# A minibinder for an Opitutae uroporphyrinogen decarboxylase (URO-D) domain-containing protein

Target sequence: MMRPKNSQCDDTAQSRPKTADRSEIEAVLRCEPSRAAPLFLPAIYEHKAWFVQCTPSAVARDSRLMARALLAEYETLAPDALTVGIDVYNIEAEAVGCSVVYYEGADTSVPSIGNHVFREGDDLTGAPLPHPLRDGRMPINIQAACDVRRALGADFWLRGAVSGPFSLAVSLVGADALFMACLESPEWVNGVLDYARHVVQEYAKAYIDIGAGLMIFDSQASPALISPAMYERLVLPVTQKLIQWMAAQGVRDVPLVIGGDTLPIARSLVQTGANNLLCDFTADVTAWLDICREARCALRRNISPSLLQTESPEQIYAHARAEVTRGTGFPGFIMGTGVIPYGTPSENLLAVRQACRDSA

Starting binder: MTRQERFETEFGPLQASFSMLQRALDRLEAKVKEYGPDDPNVQKIARNIAQDMKDFLREFEAHLKKFGLMPDGEHFNID

Predicted complex (target, then binder):
Amino acid sequence: MMRPKNSQCDDTAQSRPKTADRSEIEAVLRCEPSRAAPLFLPAIYEHKAWFVQCTPSAVARDSRLMARALLAEYETLAPDALTVGIDVYNIEAEAVGCSVVYYEGADTSVPSIGNHVFREGDDLTGAPLPHPLRDGRMPINIQAACDVRRALGADFWLRGAVSGPFSLAVSLVGADALFMACLESPEWVNGVLDYARHVVQEYAKAYIDIGAGLMIFDSQASPALISPAMYERLVLPVTQKLIQWMAAQGVRDVPLVIGGDTLPIARSLVQTGANNLLCDFTADVTAWLDICREARCALRRNISPSLLQTESPEQIYAHARAEVTRGTGFPGFIMGTGVIPYGTPSENLLAVRQACRDSA
Amino acid sequence: MTRQERFETEFGPLQASFSMLQRALDRLEAKVKEYGPDDPNVQKIARNIAQDMKDFLREFEAHLKKFGLMPDGEHFNID
Repeated sequence: MMRPKNSQCDDTAQSRPKTADRSEIEAVLRCEPSRAAPLFLPAIYEHKAWFVQCTPSAVARDSRLMARALLAEYETLAPDALTVGIDVYNIEAEAVGCSVVYYEGADTSVPSIGNHVFREGDDLTGAPLPHPLRDGRMPINIQAACDVRRALGADFWLRGAVSGPFSLAVSLVGADALFMACLESPEWVNGVLDYARHVVQEYAKAYIDIGAGLMIFDSQASPALISPAMYERLVLPVTQKLIQWMAAQGVRDVPLVIGGDTLPIARSLVQTGANNLLCDFTADVTAWLDICREARCALRRNISPSLLQTESPEQIYAHARAEVTRGTGFPGFIMGTGVIPYGTPSENLLAVRQACRDSA
Repeated sequence: MTRQERFETEFGPLQASFSMLQRALDRLEAKVKEYGPDDPNVQKIARNIAQDMKDFLREFEAHLKKFGLMPDGEHFNID
């Protein structure tokens, strides 16, 4: 059933901030020359609720508020992409049956997983898959994506956030139990990862059907948590299958986000087939640039979110200019941020955007 | 980043891996006590942990060589 188009947008049609169009975005992700200025991609999840003066818990449960928050982010910051969601790691897990802890009143905390649904030894063969238009909060995020895509058009890079199979497995089983099973029972872990991949594919298909792009979030697979050898043996194969499946569905340009210093697994990350990798603010950007130039993989370099909380716009601009300068000559260089805390001043984010645009 | 800062950043994950291996050994000991060393599942777990130990030592060796704490021509002879 088609939602009626509201006339709410007609008074704002005169002038919109210029953002990268689809061909420019595709060229950047494929490391082809297209523009002098890097894409500006701040990591805004719980902070998008601030734009509509609501809590993350309220926005996360309301498709209309989610869409309004995304559109307000666009109007305020003009980022070169938007990503649907607040607590992006929780959506598939909730749809499978995990509980989620929400926060009430004025509490700006991010919702979190409350329980796990599988235990070591469970046979997940044939376990039911969630329906993305019915189960958990999947319908909320899909409907918000529909509304934003209608408002901003097909050339704007709107992305659904999906969990990587490993991070979803952690939510389904529990971190302690899953990490121990990686050492003791890797064949059982492969079964959990295969189930998780199919859950993620169901959710991703709903975004694909409405013409949205995808981002994979897999920070539980960080070298801070599992060894590079374990990533290569357990996480890499299932992540390759997921990305190959996405390509078969017509989505080839897929960012893979693992926070923290992932340089120890950079070879494996290239081998996943993701064409946009992350150099988080703690990592060696020079090393990452060399890897991504050789692999022809776009690189998102993040500015520390604490810098964006504590420094002046002028200091932030200078820092961002230095980062952009490090990326000079690499068409796949993207200027991002770590996850932006609720209430971060907009002028601090705009200073990063200006640093990007001054490269033109 | 200085070599010292890079060492500290990379060493933490290696220490975390070692702590998990110690827990896996404690759990193996408990499983042997409960099921005996001939139990097929206990034996499978032991082989998996042995492989994990080899992988850990290879990663530790690589870390030591990267920072000049072990000569490039030396090896732990894990195989």

Every structure and binding outcome here was computed, and none was measured.

## Contacts of the two helices

The first candidate was T9R/R23N, and honestly, the prediction looked like a big step backward. In the binder's first helix, T9 had only grazed target D261, but R23 had formed a salt bridge with D176 and rested against M180. The shorter, neutral asparagine presumably could not replace that bridge. No reliable pose emerged to separate the two substitutions, and the starting design remained the parent.

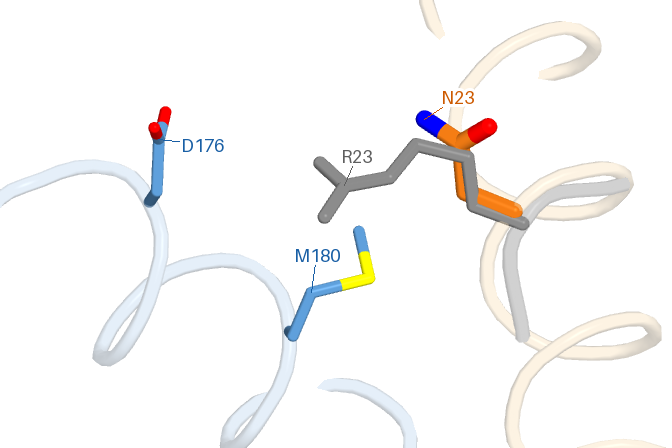
R23N with target D176 and M180, showing the old side chain in gray, the new one in orange and target residues in blue. Each close-up shows one of several predicted models, with close polar atoms joined by dashes; a bond that most other predictions lack is treated as absent in the text.

The predicted affinity with D55Y trailed the parent's, so it was dropped. On the binder's second helix, D55 had leaned on target A229 and paired with R233. The model could not place this candidate confidently, but trading a charge partner for a bulky neutral ring was a plausible cause.

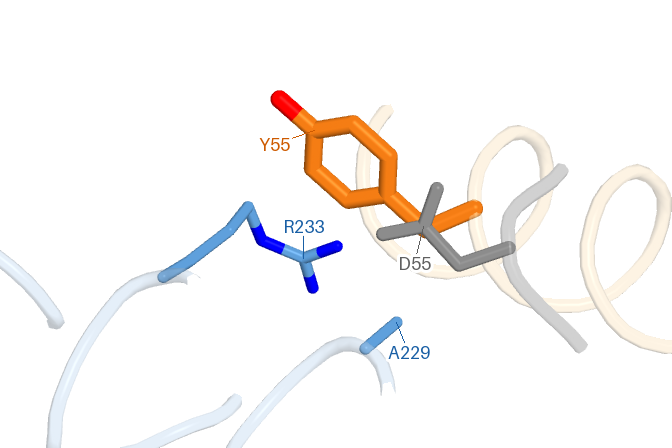
D55Y with target A229 and R233.

## Around the target's 223–229 stretch

From what the model said, P13N/A16Q likely enhanced binding, and it became the parent. Binder P13 had touched target P223 and A224, whereas N13 touched just P223. Position 16 brushed A224 before and after, and binder E59 lost contact with P228. These contacts did not explain the gain. Removing a proline may have steadied the first helix, though neither substitution was tried alone.

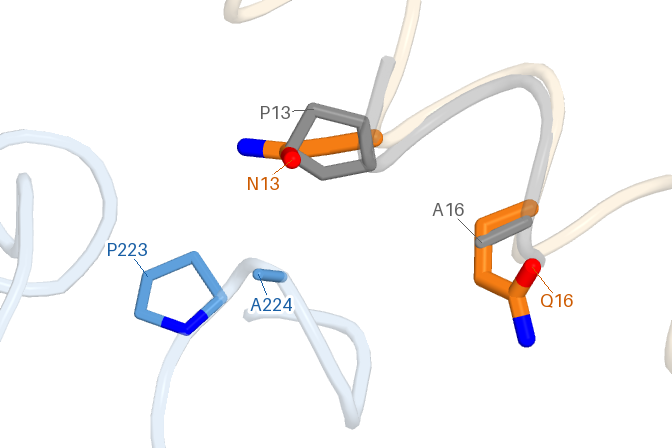
P13N/A16Q with target P223 and A224.

Next came S17Y/E59D, which improved predicted engagement and was carried forward. Binder S17 had scarcely reached target S227. Tyrosine lay against I226, S227 and P228 and hydrogen-bonded to the backbones of P223 and I226. Meanwhile, shortening binder E59 to aspartate gave up a hydrogen bond to the A229 backbone. A ring with a polar tip seemed well suited to this exposed backbone, but the credit belonged to the pair.

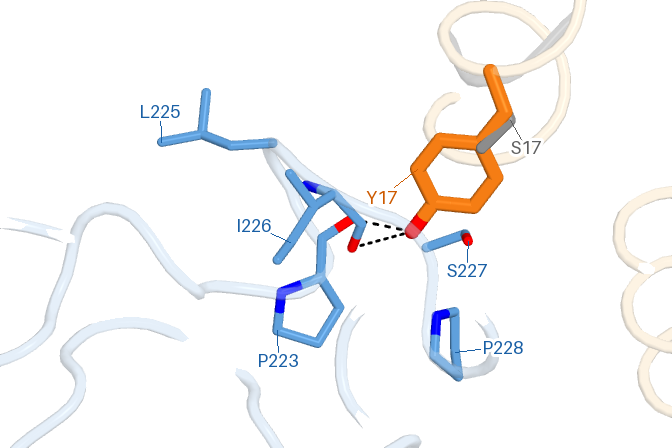
S17Y with target P223, I226, S227 and P228.

## Between target L183 and P228

With N48R/D59Y, the binder was expected to bind much less tightly, and the parent stayed. Binder R48 kept the packing on target E184 and P186, but lost asparagine's hydrogen bond to the E184 backbone and brought a positive charge near R233. Binder Y59 settled on S227 and P228, while Y17 lost its backbone hydrogen bonds and its contact with I226. Repulsion, crowding or both could have been responsible.

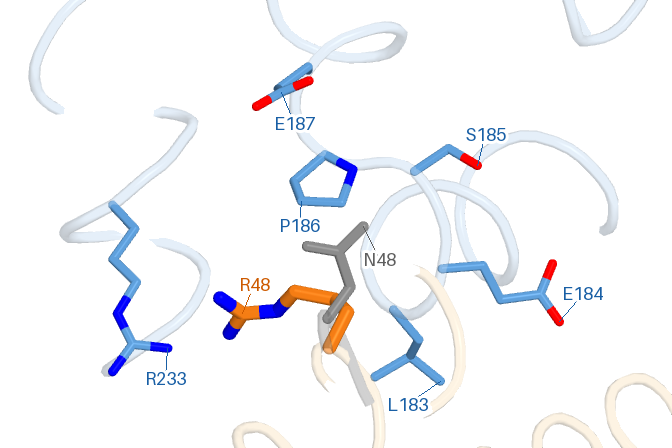
N48R with target E184, P186 and R233.

D52S, on its own, was a predicted gain for binding and became the parent. Binder D52 had touched target L183 and formed a salt bridge with R233. Serine gave up the bridge, kept the packing and hydrogen-bonded to the L183 backbone. Elsewhere, binder L21 met L183, N48 bonded to E187 and D59 to S227, although Y17 lost its bond to I226. A small hydroxyl apparently fitted here better than a carboxylate, even one with a charge partner.

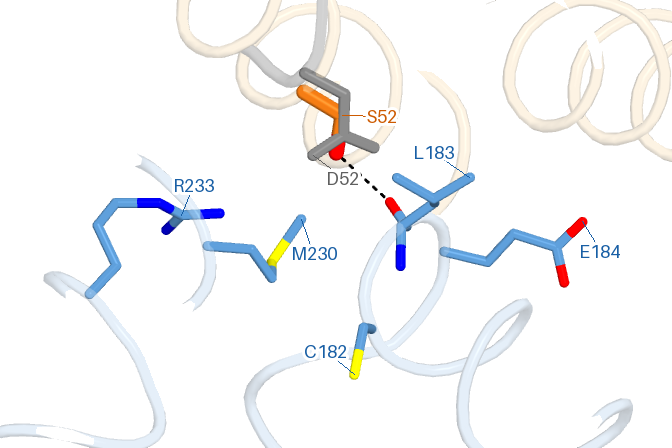
D52S with target L183 and R233.

Frankly, Y17W/D59V looked like a major setback in the prediction, and it was discarded. The pose shifted. Of tyrosine's target contacts, binder W17 kept only S227, while V59 lost aspartate's hydrogen bonds to S227 and A229. Binder M20 also left F179, and L21 left L183. Tryptophan lacks the hydroxyl and valine the carboxylate, so either could have loosened the hold on this stretch.

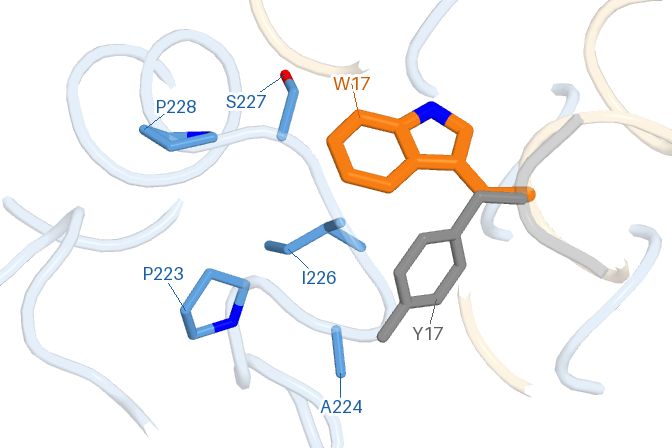
Y17W with target P223, I226, S227 and P228, the old binder laid onto the new pose.

The computed affinity of L21K/S52D fell short of the parent's, and it was set aside. Binder L21 had packed against target L183, which lysine hardly reached. Restoring D52 removed the hydrogen bond to the L183 backbone without recovering the R233 salt bridge. That agreed with the earlier preference for serine, though the lost hydrophobic contact may also have mattered.

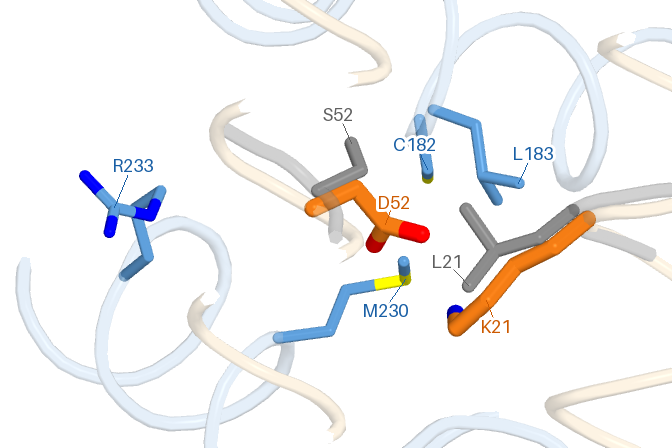
L21K/S52D with target L183 and R233.

According to the model, I45T/D59E likely weakened binding sharply, so the parent held. Binder T45 still rested on target E184, as isoleucine had. E59 kept contact with P228 but lost the hydrogen bonds to S227 and A229, and binder Y17 came away from P223, I226 and P228. Perhaps the longer acid disturbed the neighboring tyrosine.

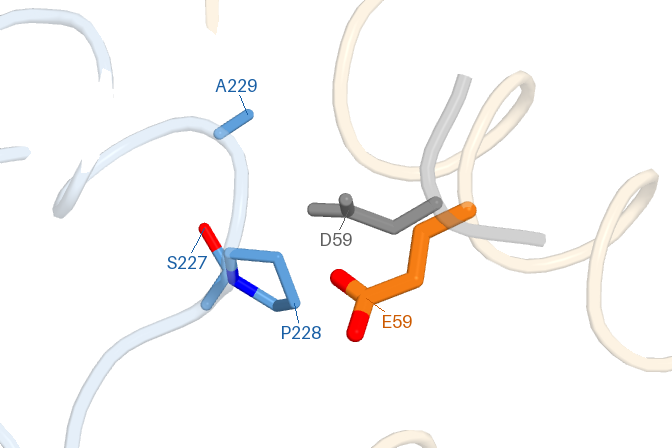
D59E with target S227, P228 and A229.

## The target's 176–184 helix

L21Q/I49V reduced predicted engagement relative to the parent and was not kept. Binder L21 and I49 had packed on target L183 and E184, respectively, and their replacements made only glancing contact. Binder S52 also lost its backbone hydrogen bond to L183. Making one side chain polar and the other smaller probably loosened this patch.

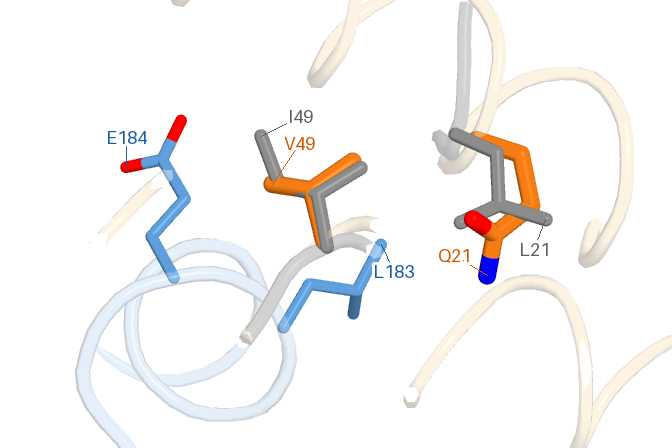
L21Q/I49V with target L183 and E184.

With E10N/A24P, binding was expected to be weaker, and the parent was retained. Binder N10 removed a negative charge near target D261. P24 packed on M180, L183 and E184, which alanine had only skimmed, though binder L21 lost L183. The contacts mostly sounded favorable, but proline cannot donate a helical backbone hydrogen bond, and that cost may have outweighed them.

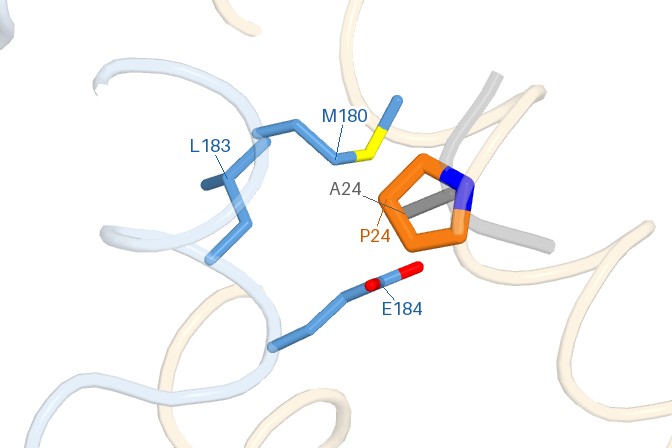
A24P with target M180, L183 and E184.

## The binder's N-terminus and the target's 223–233 region

R6K/D55E was a predicted loss for binding and went no further. Binder R6 had by then only grazed target D284, and K6 grazed D261 instead. E55 preserved aspartate's packing on A229 and R233 and the R233 salt bridge. However, binder S52 lost its hold on L183, and D59 its packing on P228. The longer acid may have nudged the second helix, although its effect was not isolated.

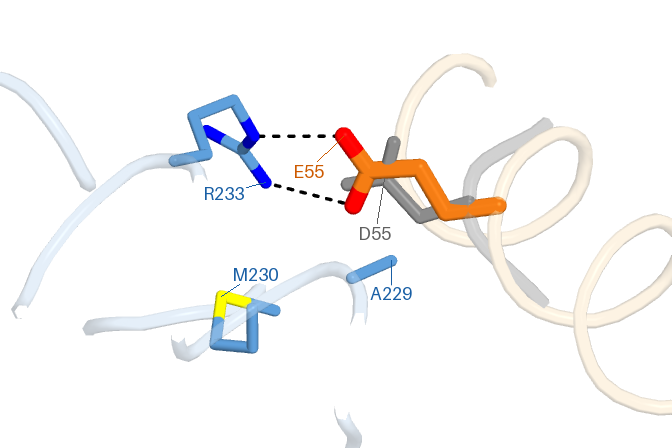
D55E with target A229 and R233.

Honestly, M1N/D59E looked far worse in the model, and it too was dropped. Binder position 1 hardly touched the target either way. E59 kept the A229 backbone hydrogen bond but lost the one to S227, and Y17 again parted from P223, I226 and P228. Seeing this with two different companion substitutions strengthened the suspicion that glutamate disrupted the tyrosine's fit.

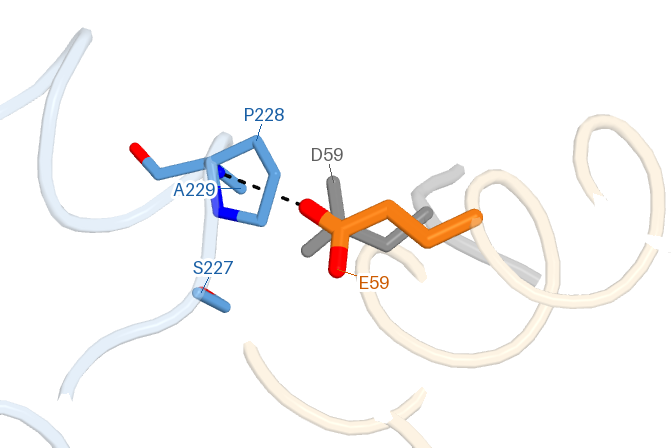
D59E with target S227, P228 and A229.

The predicted affinity with Y17V/R27I lagged far behind the parent's, and no dependable pose was found. Binder Y17 had gripped the target's P223–P228 stretch, while R27 had rested on M180 and paired with E184. Valine lacks the reach and the hydroxyl, and isoleucine the charge, so either loss might have mattered. The parent stood.

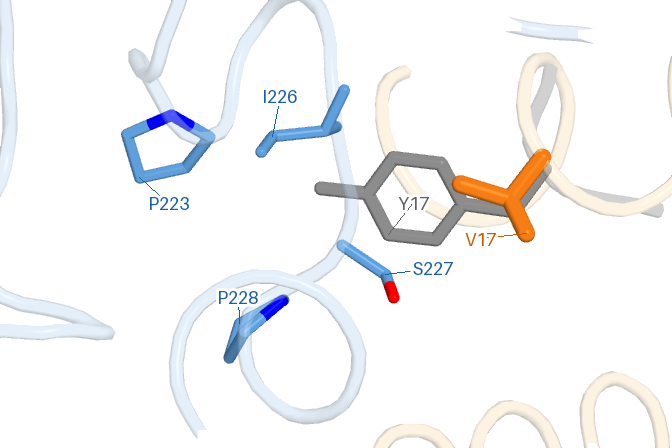
Y17V with target P223, I226, S227 and P228, the variant laid onto the earlier design's pose.

## The whole interface

The best design carried P13N/A16Q/S17Y/D52S/E59D. It had a confidently modelled interface and was predicted to bind far better than the start.

Final binder: MTRQERFETEFGNLQQYFSMLQRALDRLEAKVKEYGPDDPNVQKIARNIAQSMKDFLRDFEAHLKKFGLMPDGEHFNID

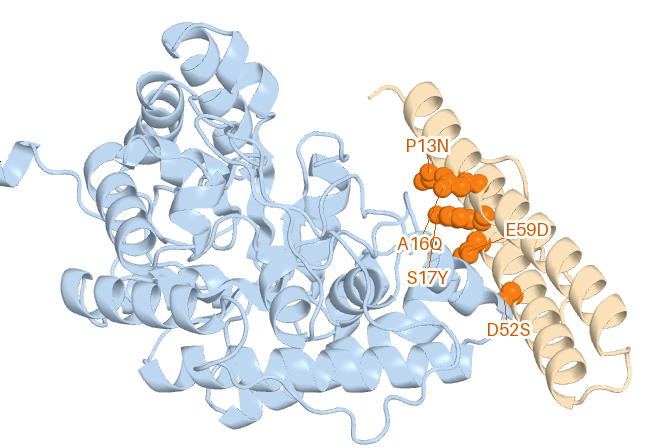
The final complex, with the target pale blue, the binder pale orange and side chains that differ from the start as orange spheres.

So what did this target want? Along its 223–229 stretch, the predictions favored binder Y17 with a short acid, D59, and N13 bonding to the P223 backbone. Around target F179, M180, L183 and E184, the favored design packed hydrophobic M20, L21, I45 and I49, with small, polar S52 and N48 bonding to the backbone. It also paired binder R23, R27, K44, D55 and R58 with target D176, E184, E187, R233 and E232, respectively.

The predictions argued against bulk at 55 and aspartate at 52. More tentatively, since these substitutions came in pairs, they disfavored replacing Y17 or D59, a polar residue at 21, a positive charge at 48, neutralizing R23 or R27, and proline within the first helix.